Biochemist: Let's set out the two chains first. The target is a four-helix bundle protein from Eubacteriales, and the sequence may be only one domain of it. The binder is an 84-residue minibinder.

Target sequence: MEYVQDVNDDMLVLESREDYLDNVKHYMNLKVWQKSHQLAINMYKLTNKFPPDERYGMTNQIRRAVASIPTNIAEGHGRNSFGDFKRFISISIGSANEVEYLLLLSKDLGYINQESYEMLSKDLLIVLKMLQALKRAIEAKCNQNRL

Starting binder sequence: MTDKTKEEQFEEYLDLREEAAEILKDEDDPLRQEVKDDLAELHFAITVVNYPDSTEEEKEDAAERMEELKEEIKEKLREARERR

Structure prediction before any mutation:
Amino acid sequence: MEYVQDVNDDMLVLESREDYLDNVKHYMNLKVWQKSHQLAINMYKLTNKFPPDERYGMTNQIRRAVASIPTNIAEGHGRNSFGDFKRFISISIGSANEVEYLLLLSKDLGYINQESYEMLSKDLLIVLKMLQALKRAIEAKCNQNRL
Amino acid sequence: MTDKTKEEQFEEYLDLREEAAEILKDEDDPLRQEVKDDLAELHFAITVVNYPDSTEEEKEDAAERMEELKEEIKEKLREARERR
């Protein structure tokens, strides 16, 4: 039996194609999006140096996780409710935590040196703190709207 | 690097996203999550190609990745459709 579900944190559920296309320029003004986008660029460049045997393993996993951070910010920003926005920010936070682990694993496997690990971990922490602050700000708005 | 406009690239993304939603309805199907991850990376690649601060090398790499991801998504959706 198939169900049509209103899953607010599912990127496959598109509320409006026209609203999505209009929103593309607006989320790029968010500082957290800009920082996470630059982090993703830096991680793609770093993983170019990974062993070819990791192309469909570690390289792919890091790239998918780090790209998910800005993409879910963009998706949440385009939603019509603060509740939906908060949920997509939570997905971005989860992806940032995954990147944190994969960075550590990459260092322990010898794919990146300590200096690169520390620099990227610092940038990732900045993004994570900004995501958490944004989530708290959204939560405050959700509570105000309830009363 | 593609000559398609930003709008055309995002419309292709939305077309694939809508097709995935129609074909991959079972939230427990691992392929659904694989395609969602590919779509997120495709969105990122399209963004890099069209972001003003991207270098030419970053745009070229992203354009190549964009074409790879489109093919991977289409193949996964084709396989899912054939399982029916």

What does the binding site look like?

Structural biologist: It is mostly helical surface. Nonpolar and aromatic side chains make up much of it: Met11, Leu12, Leu14, Tyr20, Leu21, Val24, Tyr27, Met28, Trp33, Ala40, Ile41, Tyr44 and Ala67. Charged residues are scattered among them, with Arg17, Lys25, Lys45, Arg64 and Arg79 on the positive side and Asp10 and Glu75 on the negative. The binder covers this with helix 1, helix 2, the loop after helix 2 and part of helix 3. Every structure and binding effect we discuss here is computed, not measured in a laboratory.

Biochemist: Start in the loop between helices 1 and 2, with p.Glu27Tyr. Is this swap deleterious to binding of the target?

Structural biologist: No, it is predicted to be neutral, so the starting design stays the current lead. The binder's Glu27 only grazes the target's Gln5 and Val7, and Tyr27 in the mutant has no lasting contact at all. An aromatic ring probably adds little where there is no target surface to hold it.

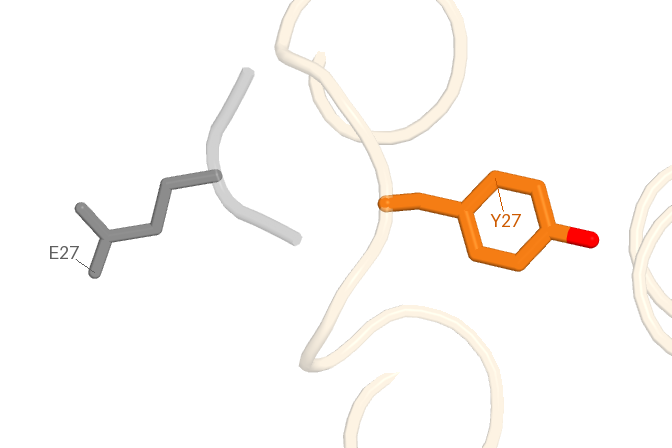
p.Glu27Tyr in close-up, with the old side chain in gray and the new one in orange, the old binder laid onto the new pose, and no target residue near enough to be drawn in blue. The close-ups each come from a single predicted structure, whose polar contacts are dashed; the discussion ignores those that don't recur across predictions.

Biochemist: Now helix 1, with p.Phe10Ser. Pick the right word for this mutant's predicted binding: stronger or weaker?

Structural biologist: Weaker, by a plain margin, and the swap is dropped. In the current lead, the binder's Phe10 packs against the target's Val24. Ser10 has only a marginal contact with Leu21. Some contacts appear elsewhere, including a salt bridge from the binder's Arg17 to the target's Glu15, but they don't rescue the prediction. The likely reason is that serine is too small and polar to replace a large nonpolar ring here.

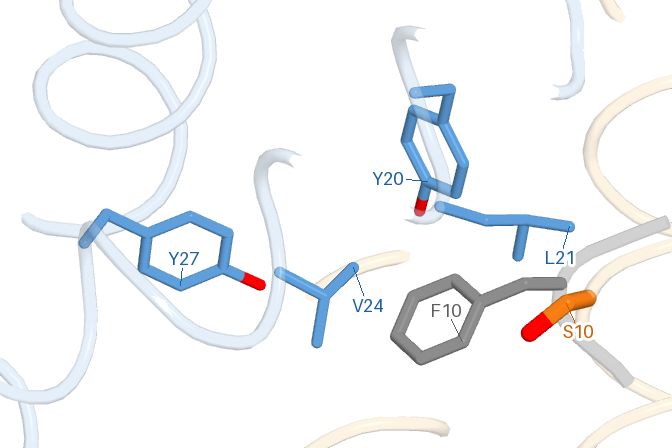
p.Phe10Ser in close-up, with the target's Tyr20, Leu21, Val24 and Tyr27.

Biochemist: Same position, but keeping it nonpolar: p.Phe10Met. I was wondering whether you might tell me if this makes the binder a weaker one, by prediction.

Structural biologist: Yes, a weaker binder is predicted, again plainly, so Phe10 stays. Met10 does find nonpolar surface, packing on the target's Tyr20 and Leu21, but the contact with Val24 is gone. Being nonpolar is evidently not enough at this position. The flexible methionine chain may be a poorer fit than the flat, rigid ring, though the contacts alone don't prove it.

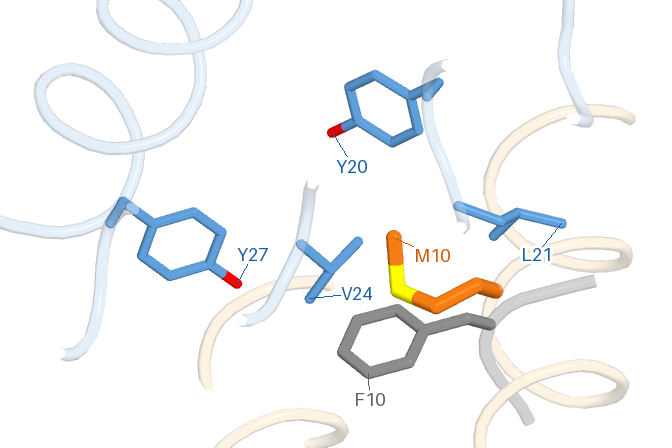
p.Phe10Met in close-up, with the target's Tyr20, Leu21, Val24 and Tyr27.

Biochemist: One turn further along helix 1 is p.Tyr13Lys. Would it help or hurt the predicted interaction with the target?

Structural biologist: Hurt, and by a large margin, so the current lead is unchanged. Tyr13 of the binder packs on the target's Tyr20. Lys13 exchanges that for a hydrogen bond to Tyr20 and a salt bridge with Glu75, while the binder's Tyr51 loses its packing on Met28. On paper the lysine gains polar partners. My inference is that they don't repay the loss of an aromatic side chain against Tyr20.

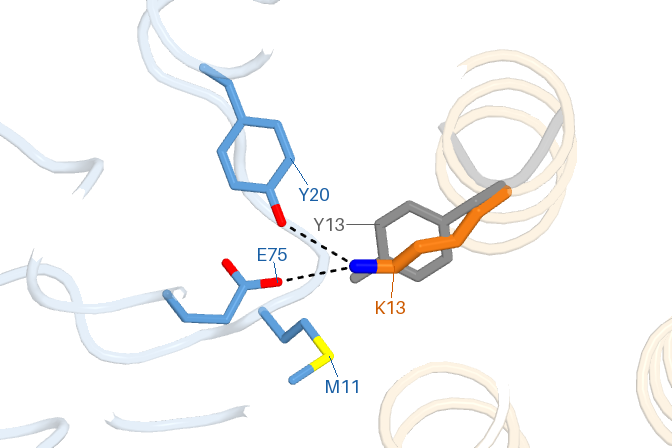
p.Tyr13Lys in close-up, with the target's Met11, Tyr20 and Glu75.

Biochemist: Over to the loop after helix 2, and p.Tyr51Arg. Is it deleterious to binding?

Structural biologist: Yes, strongly deleterious by prediction, and it isn't kept. The binder's Tyr51 packs on the target's Met28, Trp33 and His37. Arg51 keeps His37, reaches Ile41 and hydrogen-bonds to Gln38, but loses Met28 and Trp33. The binder's Thr47 also gains a hydrogen bond to His37. A charged side chain probably suits this largely nonpolar and aromatic patch less well than tyrosine does.

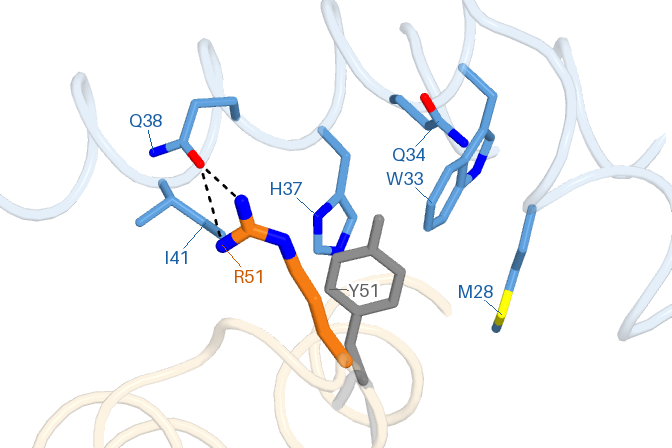
p.Tyr51Arg in close-up, with the target's Met28, Trp33, Gln34, His37, Gln38 and Ile41.

Biochemist: Back on helix 1, take p.Leu14Phe, one nonpolar side chain for a bulkier one. Is the predicted binding stronger or weaker?

Structural biologist: Weaker, plainly so, and Leu14 remains. The binder's Leu14 packs on four target residues: Leu14, Arg17, Tyr20 and Leu21. Phe14 holds on to Arg17 and Tyr20 but loses the two leucines. The extra bulk of the ring may simply not fit as well among these neighbors.

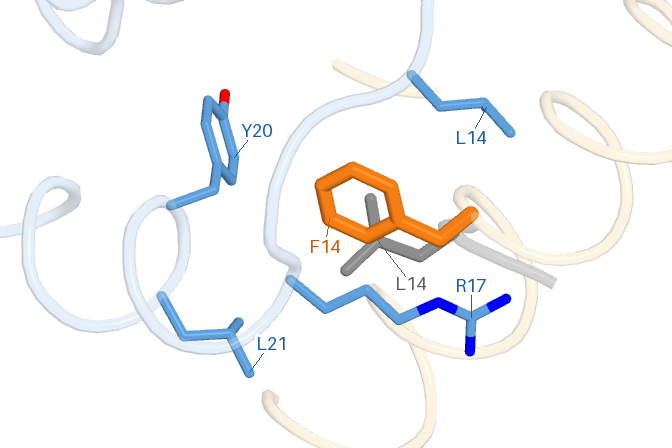
p.Leu14Phe in close-up, with the target's Leu14, Arg17, Tyr20 and Leu21.

Biochemist: On helix 2, p.Val48Ala trims a side chain. Does this swap make the binder a weaker one, as far as the predictions go?

Structural biologist: Not weaker, just about equivalent, and the current lead stays as it is. The binder's Val48 packs on the target's Ile41, while Ala48 makes only slight contact with His37 and Ile41. That small nonpolar contact seems to contribute little in this setting.

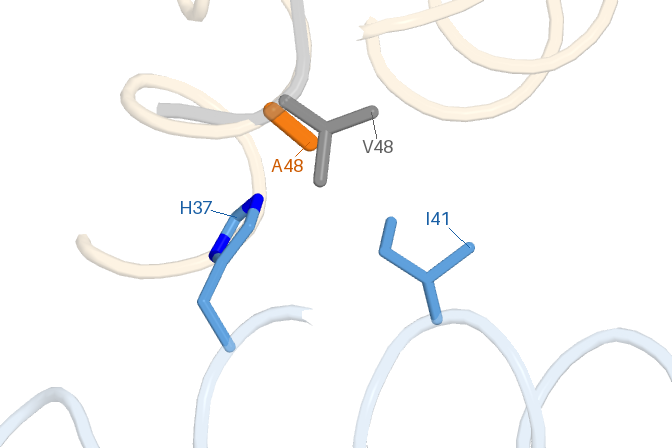
p.Val48Ala in close-up, with the target's His37 and Ile41.

Biochemist: Nearby on helix 2 is p.Phe44Glu. Help or hurt?

Structural biologist: Hurt, with a large predicted loss, so Phe44 stays. The binder's Phe44 packs on the target's His37, Ala40, Ile41, Tyr44 and Ala67, the broadest nonpolar contact of any single binder residue. For the mutant, the modelling settles on no reliable placement, so new contacts for Glu44 can't be described. The sensible inference is that a negative charge is badly suited to a pocket lined mostly by nonpolar side chains.

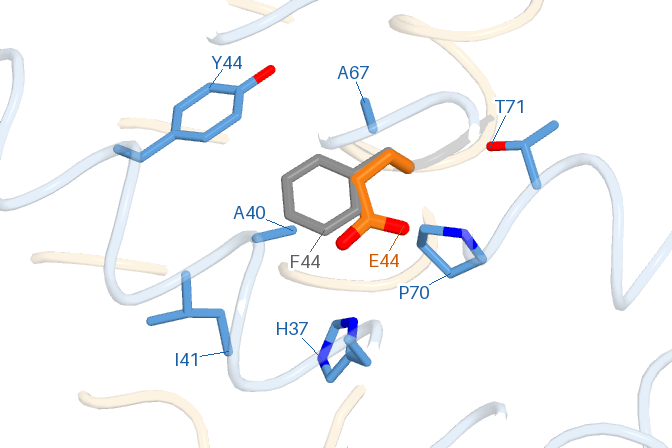
p.Phe44Glu in close-up, with the target's His37, Ala40, Ile41, Tyr44, Ala67, Pro70 and Thr71.

Biochemist: Position 51 again, this time polar but uncharged: p.Tyr51Gln. Is that deleterious?

Structural biologist: Yes, deleterious by prediction, though less severely than arginine at the same place. The current lead keeps Tyr51. Gln51 stays near the target's Met28, Trp33 and His37, but touches them only lightly, and the binder's Val48 loses its packing on Ile41. Glutamine has no ring to lay against this patch, which fits with both replacements losing ground.

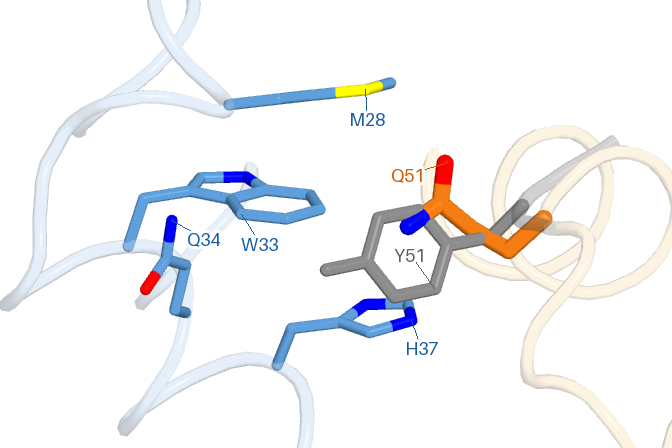
p.Tyr51Gln in close-up, with the target's Met28, Trp33, Gln34 and His37.

Biochemist: Two residues along the same loop is p.Asp53Glu, which keeps the charge and lengthens the side chain. Stronger or weaker?

Structural biologist: Neither; the predicted binding is about equal, and the swap isn't carried forward. Asp53 has no lasting contact with the target, and neither does Glu53. With the charge unchanged and no partner within reach, there is little for the swap to alter.

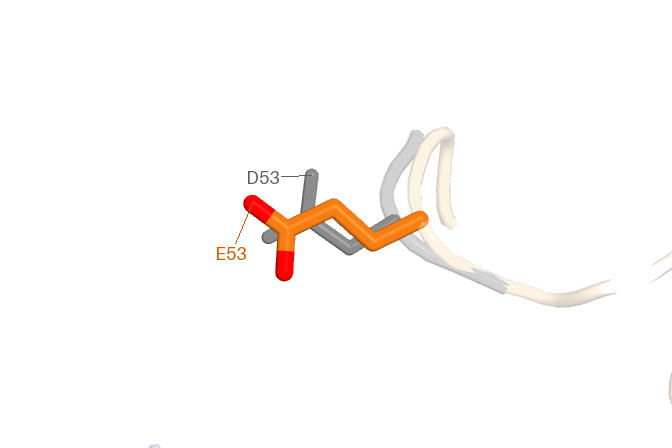
p.Asp53Glu in close-up, with no target residue near enough to be drawn.

Biochemist: And its neighbor, p.Ser54Ala? I was wondering whether losing the hydroxyl makes this a weaker binder.

Structural biologist: Not weaker, by prediction, just equivalent, so the lead doesn't change. Neither Ser54 nor Ala54 holds a contact with the target. Other parts of the binder shift: Thr47 gains packing on Met28 and a hydrogen bond to His37, while Arg17 loses packing on Met11 and Tyr51 loses Met28. Those gains and losses may roughly cancel.

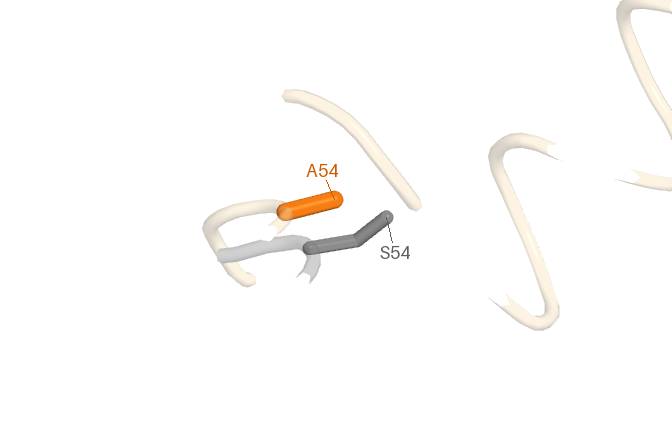
p.Ser54Ala in close-up, with no target residue near enough to be drawn.

Biochemist: On helix 1, p.Asp15Glu is another swap of one acid for the longer one. Help or hurt?

Structural biologist: Help, plainly, by prediction. The mutant becomes the current lead, so Glu15 is carried forward. The contacts don't really explain it. The binder's Asp15 forms a salt bridge with the target's Arg17, whereas Glu15 is modelled only lightly touching that arginine. Elsewhere, the binder's Glu7 gains packing on Leu21. The negative charge near Arg17 is kept, but I wouldn't claim more than that.

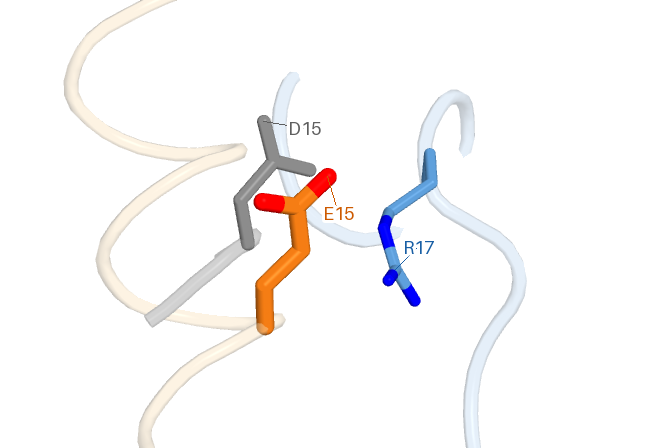
p.Asp15Glu in close-up, with the target's Arg17.

Biochemist: With Glu15 in place, consider the binder's own arginine on helix 1: p.Arg17Ser. Is it deleterious?

Structural biologist: Yes, and the predicted loss is large, so Arg17 stays. That side chain hydrogen-bonds to the target's backbone at Met11 and Leu12, packs on Met11 and Val13, and forms a salt bridge with Glu75, despite sitting close to the like-charged Arg79. Ser17 has no lasting contact. The binder's Glu11 also loses its packing and salt bridge with the target's Arg17, and Leu14 loses Val13. Serine is probably too short, and lacks the charge, to do the arginine's several jobs.

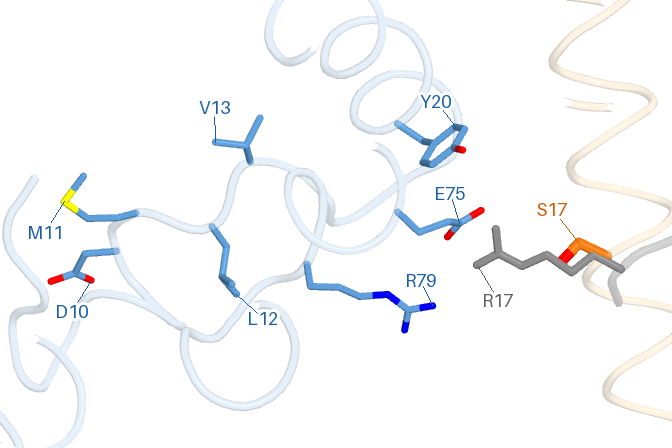
p.Arg17Ser in close-up, with the target's Asp10, Met11, Leu12, Val13, Tyr20, Glu75 and Arg79.

Biochemist: On helix 2, p.Thr47Ser removes one methyl group and keeps the hydroxyl. Stronger or weaker?

Structural biologist: Stronger, plainly, by prediction. Ser47 joins Glu15 in the current lead. The binder's Thr47 packs on the target's Trp33. Ser47 keeps that and adds packing and a hydrogen bond to Tyr27. Around it, the binder's Phe10 and His43 gain contact with Tyr27, and Val48 with His37. In exchange, Phe10 gives up Leu21, and Arg17 gives up Val13 and its hydrogen bond to the backbone of Leu12. The smaller side chain may let this part of the interface sit closer to Tyr27.

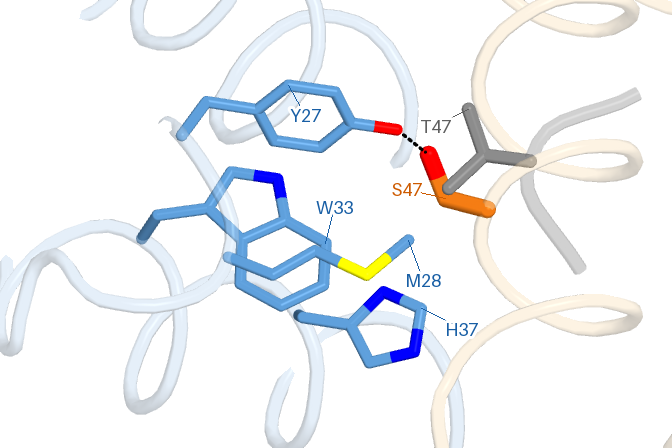
p.Thr47Ser in close-up, with the target's Tyr27, Met28, Trp33 and His37.

Biochemist: The lead has changed since p.Leu14Phe was last considered. On this new background, does that swap make the binder weaker?

Structural biologist: Yes, a weaker binder is predicted, plainly, just as in the starting design. Leu14 stays. Here it packs on the target's Arg17, Tyr20 and Leu21, and Phe14 keeps no lasting contact. The binder's Arg17 also loses its packing on Met11 and the hydrogen bond to that residue's backbone, while Phe10 loses Tyr27. Glu58 gains packing on Ile41, without making up the difference. A bulkier ring again appears to fit poorly.

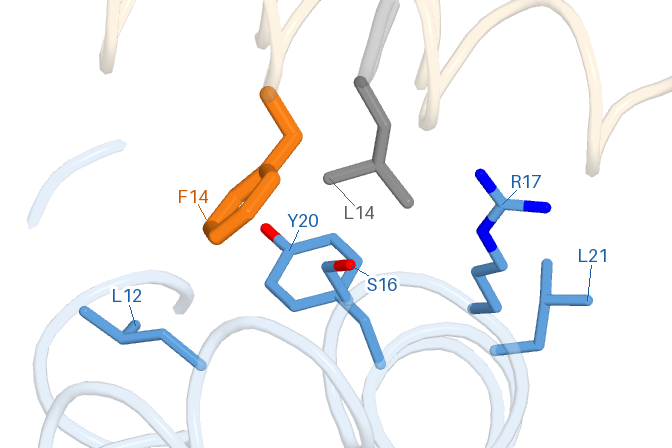
p.Leu14Phe on the later background in close-up, with the target's Leu12, Ser16, Arg17, Tyr20 and Leu21.

Biochemist: Near the start of helix 1 is p.Lys6Met, which trades a positive charge for a nonpolar chain. Help or hurt?

Structural biologist: Help, plainly, by prediction. The current lead now carries Met6, Glu15 and Ser47. The binder's Lys6 only skims the target's Val24, Lys25 and Met28, while Met6 packs on Lys25. The binder's Phe10 loses its contact with Tyr27. A likely factor is that the swap removes a positive charge beside the target's own lysine, leaving a nonpolar chain that can lie along it.

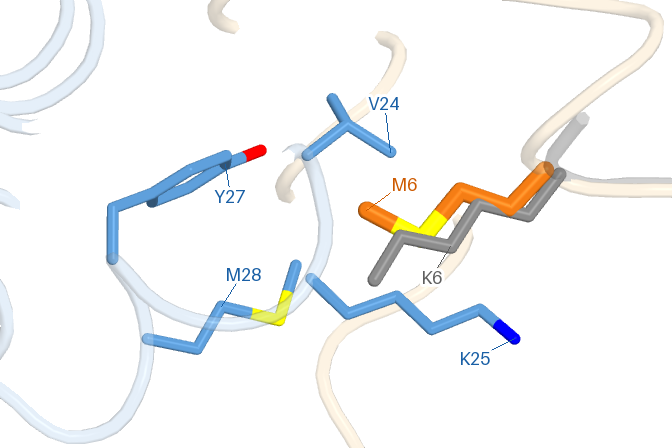
p.Lys6Met in close-up, with the target's Val24, Lys25, Tyr27 and Met28.

Biochemist: In the middle of helix 2, p.His43Phe puts in a larger, fully nonpolar ring. Is it deleterious?

Structural biologist: Yes, plainly deleterious by prediction, so His43 stays. This one is instructive, because the packing grows. The binder's His43 packs on the target's Tyr27, Thr71 and Glu75 and hydrogen-bonds to Glu75. Phe43 packs on those three plus Val24 and Ala74. Nearby, Phe10 gains Tyr27, Tyr13 gains a hydrogen bond to Glu75, and Phe44 gains Pro70, while Ser47 loses Trp33. What phenylalanine can't supply is the side chain's own hydrogen bond to Glu75, and that may outweigh the added packing.

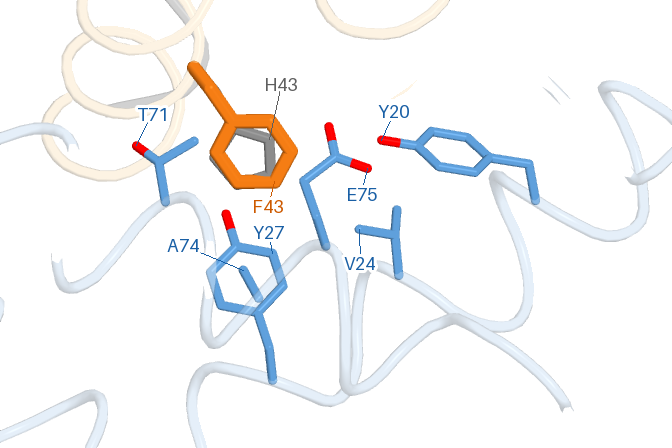
p.His43Phe in close-up, with the target's Tyr20, Val24, Tyr27, Thr71, Ala74 and Glu75.

Biochemist: Earlier on helix 2 is p.Glu34Asp, the shorter acid this time. Stronger or weaker?

Structural biologist: Neither; about equal by prediction, and the lead keeps Glu34. That residue has no lasting target contact. Asp34 gains a salt bridge with the target's Arg64, and its backbone hydrogen-bonds to the same residue. Yet no predicted benefit follows. Perhaps the new pairing is largely redundant, since the binder's Asp37 already forms a salt bridge with Arg64.

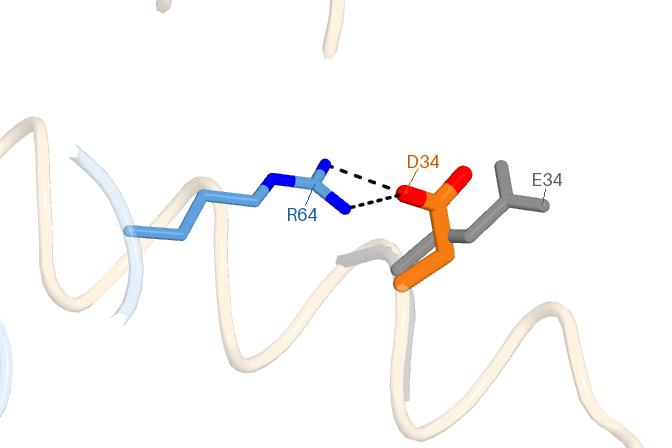
p.Glu34Asp in close-up, with the target's Arg64.

Biochemist: Return to position 17 with p.Arg17Gly, which removes the side chain altogether. Does it make a weaker binder?

Structural biologist: Yes, plainly weaker by prediction, and Arg17 is retained. In this lead it packs on the target's Met11 and Leu12, hydrogen-bonds to the backbone of Met11 and pairs with Glu75. Gly17 keeps none of that. The binder's Tyr13 gains a hydrogen bond to Glu75, but Leu14 loses Leu21. Like serine, glycine offers neither the reach nor the positive charge.

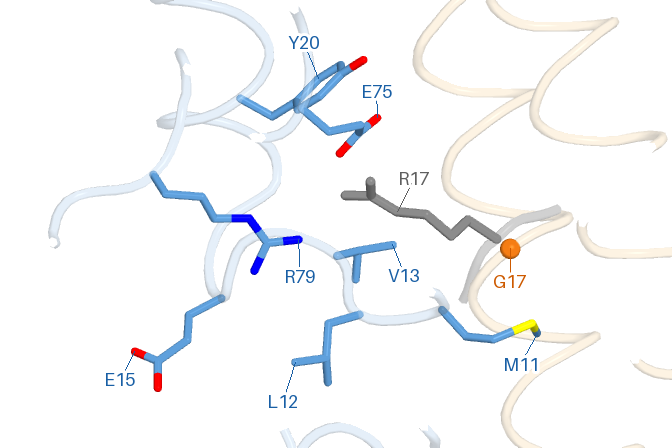
p.Arg17Gly in close-up, with the target's Met11, Leu12, Val13, Glu15, Tyr20, Glu75 and Arg79.

Biochemist: So which design finishes as the overall best?

Structural biologist: The one carrying p.Asp15Glu, p.Thr47Ser and p.Lys6Met together. It is predicted to bind far better than the starting design, and its modelled interface is confident. Whether it really binds is unknown.

Final binder sequence: MTDKTMEEQFEEYLELREEAAEILKDEDDPLRQEVKDDLAELHFAISVVNYPDSTEEEKEDAAERMEELKEEIKEKLREARERR

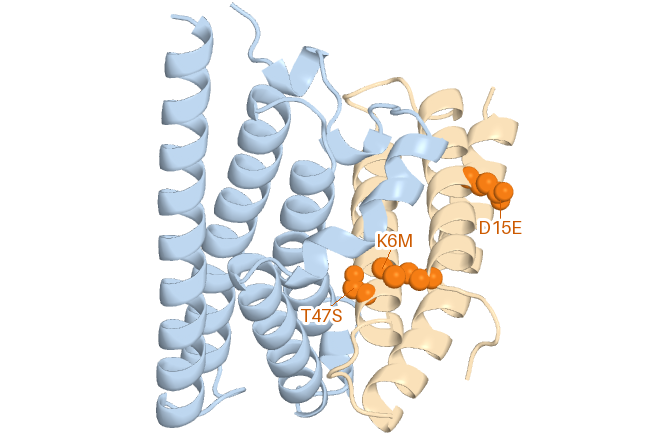
The whole final complex, with the target in pale blue, the binder in pale orange, and the side chains that differ from the start as orange spheres.

Biochemist: What, then, does this target want from a binder?

Structural biologist: The predictions favor a nonpolar and aromatic core with a few well-placed polar contacts. On helix 1, they favor phenylalanine at position 10, near the target's Tyr20 and Val24; serine and methionine both lose there. They favor tyrosine over lysine at 13, against Tyr20, and leucine over the bulkier phenylalanine at 14, on both backgrounds tried. On helix 2, Phe44 fills the nonpolar pocket around Ile41 and Ala67, where glutamate is strongly disfavored. In the following loop, Tyr51 covers Met28, Trp33 and His37 better than arginine or glutamine.

Biochemist: And the polar positions?

Structural biologist: Position 17 needs a long, positively charged side chain that can reach Glu75 and the backbone of Met11; both serine and glycine fail to replace it. Position 43 favors histidine, which hydrogen-bonds to Glu75, over a phenylalanine that packs more widely. Position 47 favors a small hydroxyl side chain, serine over threonine, beside Tyr27 and Trp33. At 6, a nonpolar chain is favored over a positive charge next to Lys25. At 15, glutamate is favored over aspartate near Arg17, for reasons the contacts leave open.

Biochemist: What should a designer avoid?

Structural biologist: The predictions argue against putting charge into the aromatic and nonpolar patches, and against assuming that more contacts mean better binding. Lys13, Phe43 and Asp34 all gain contacts without a predicted benefit. Swaps at 27, 53 and 54, where the target is barely within reach, change little, and trimming Val48 to alanine costs little in the starting design. The salt bridges from the binder's Lys36 to Asp10, Asp37 to Arg64 and Glu58 to Lys45 persist in the final model. Those three binder residues are never varied here, so their importance remains untested.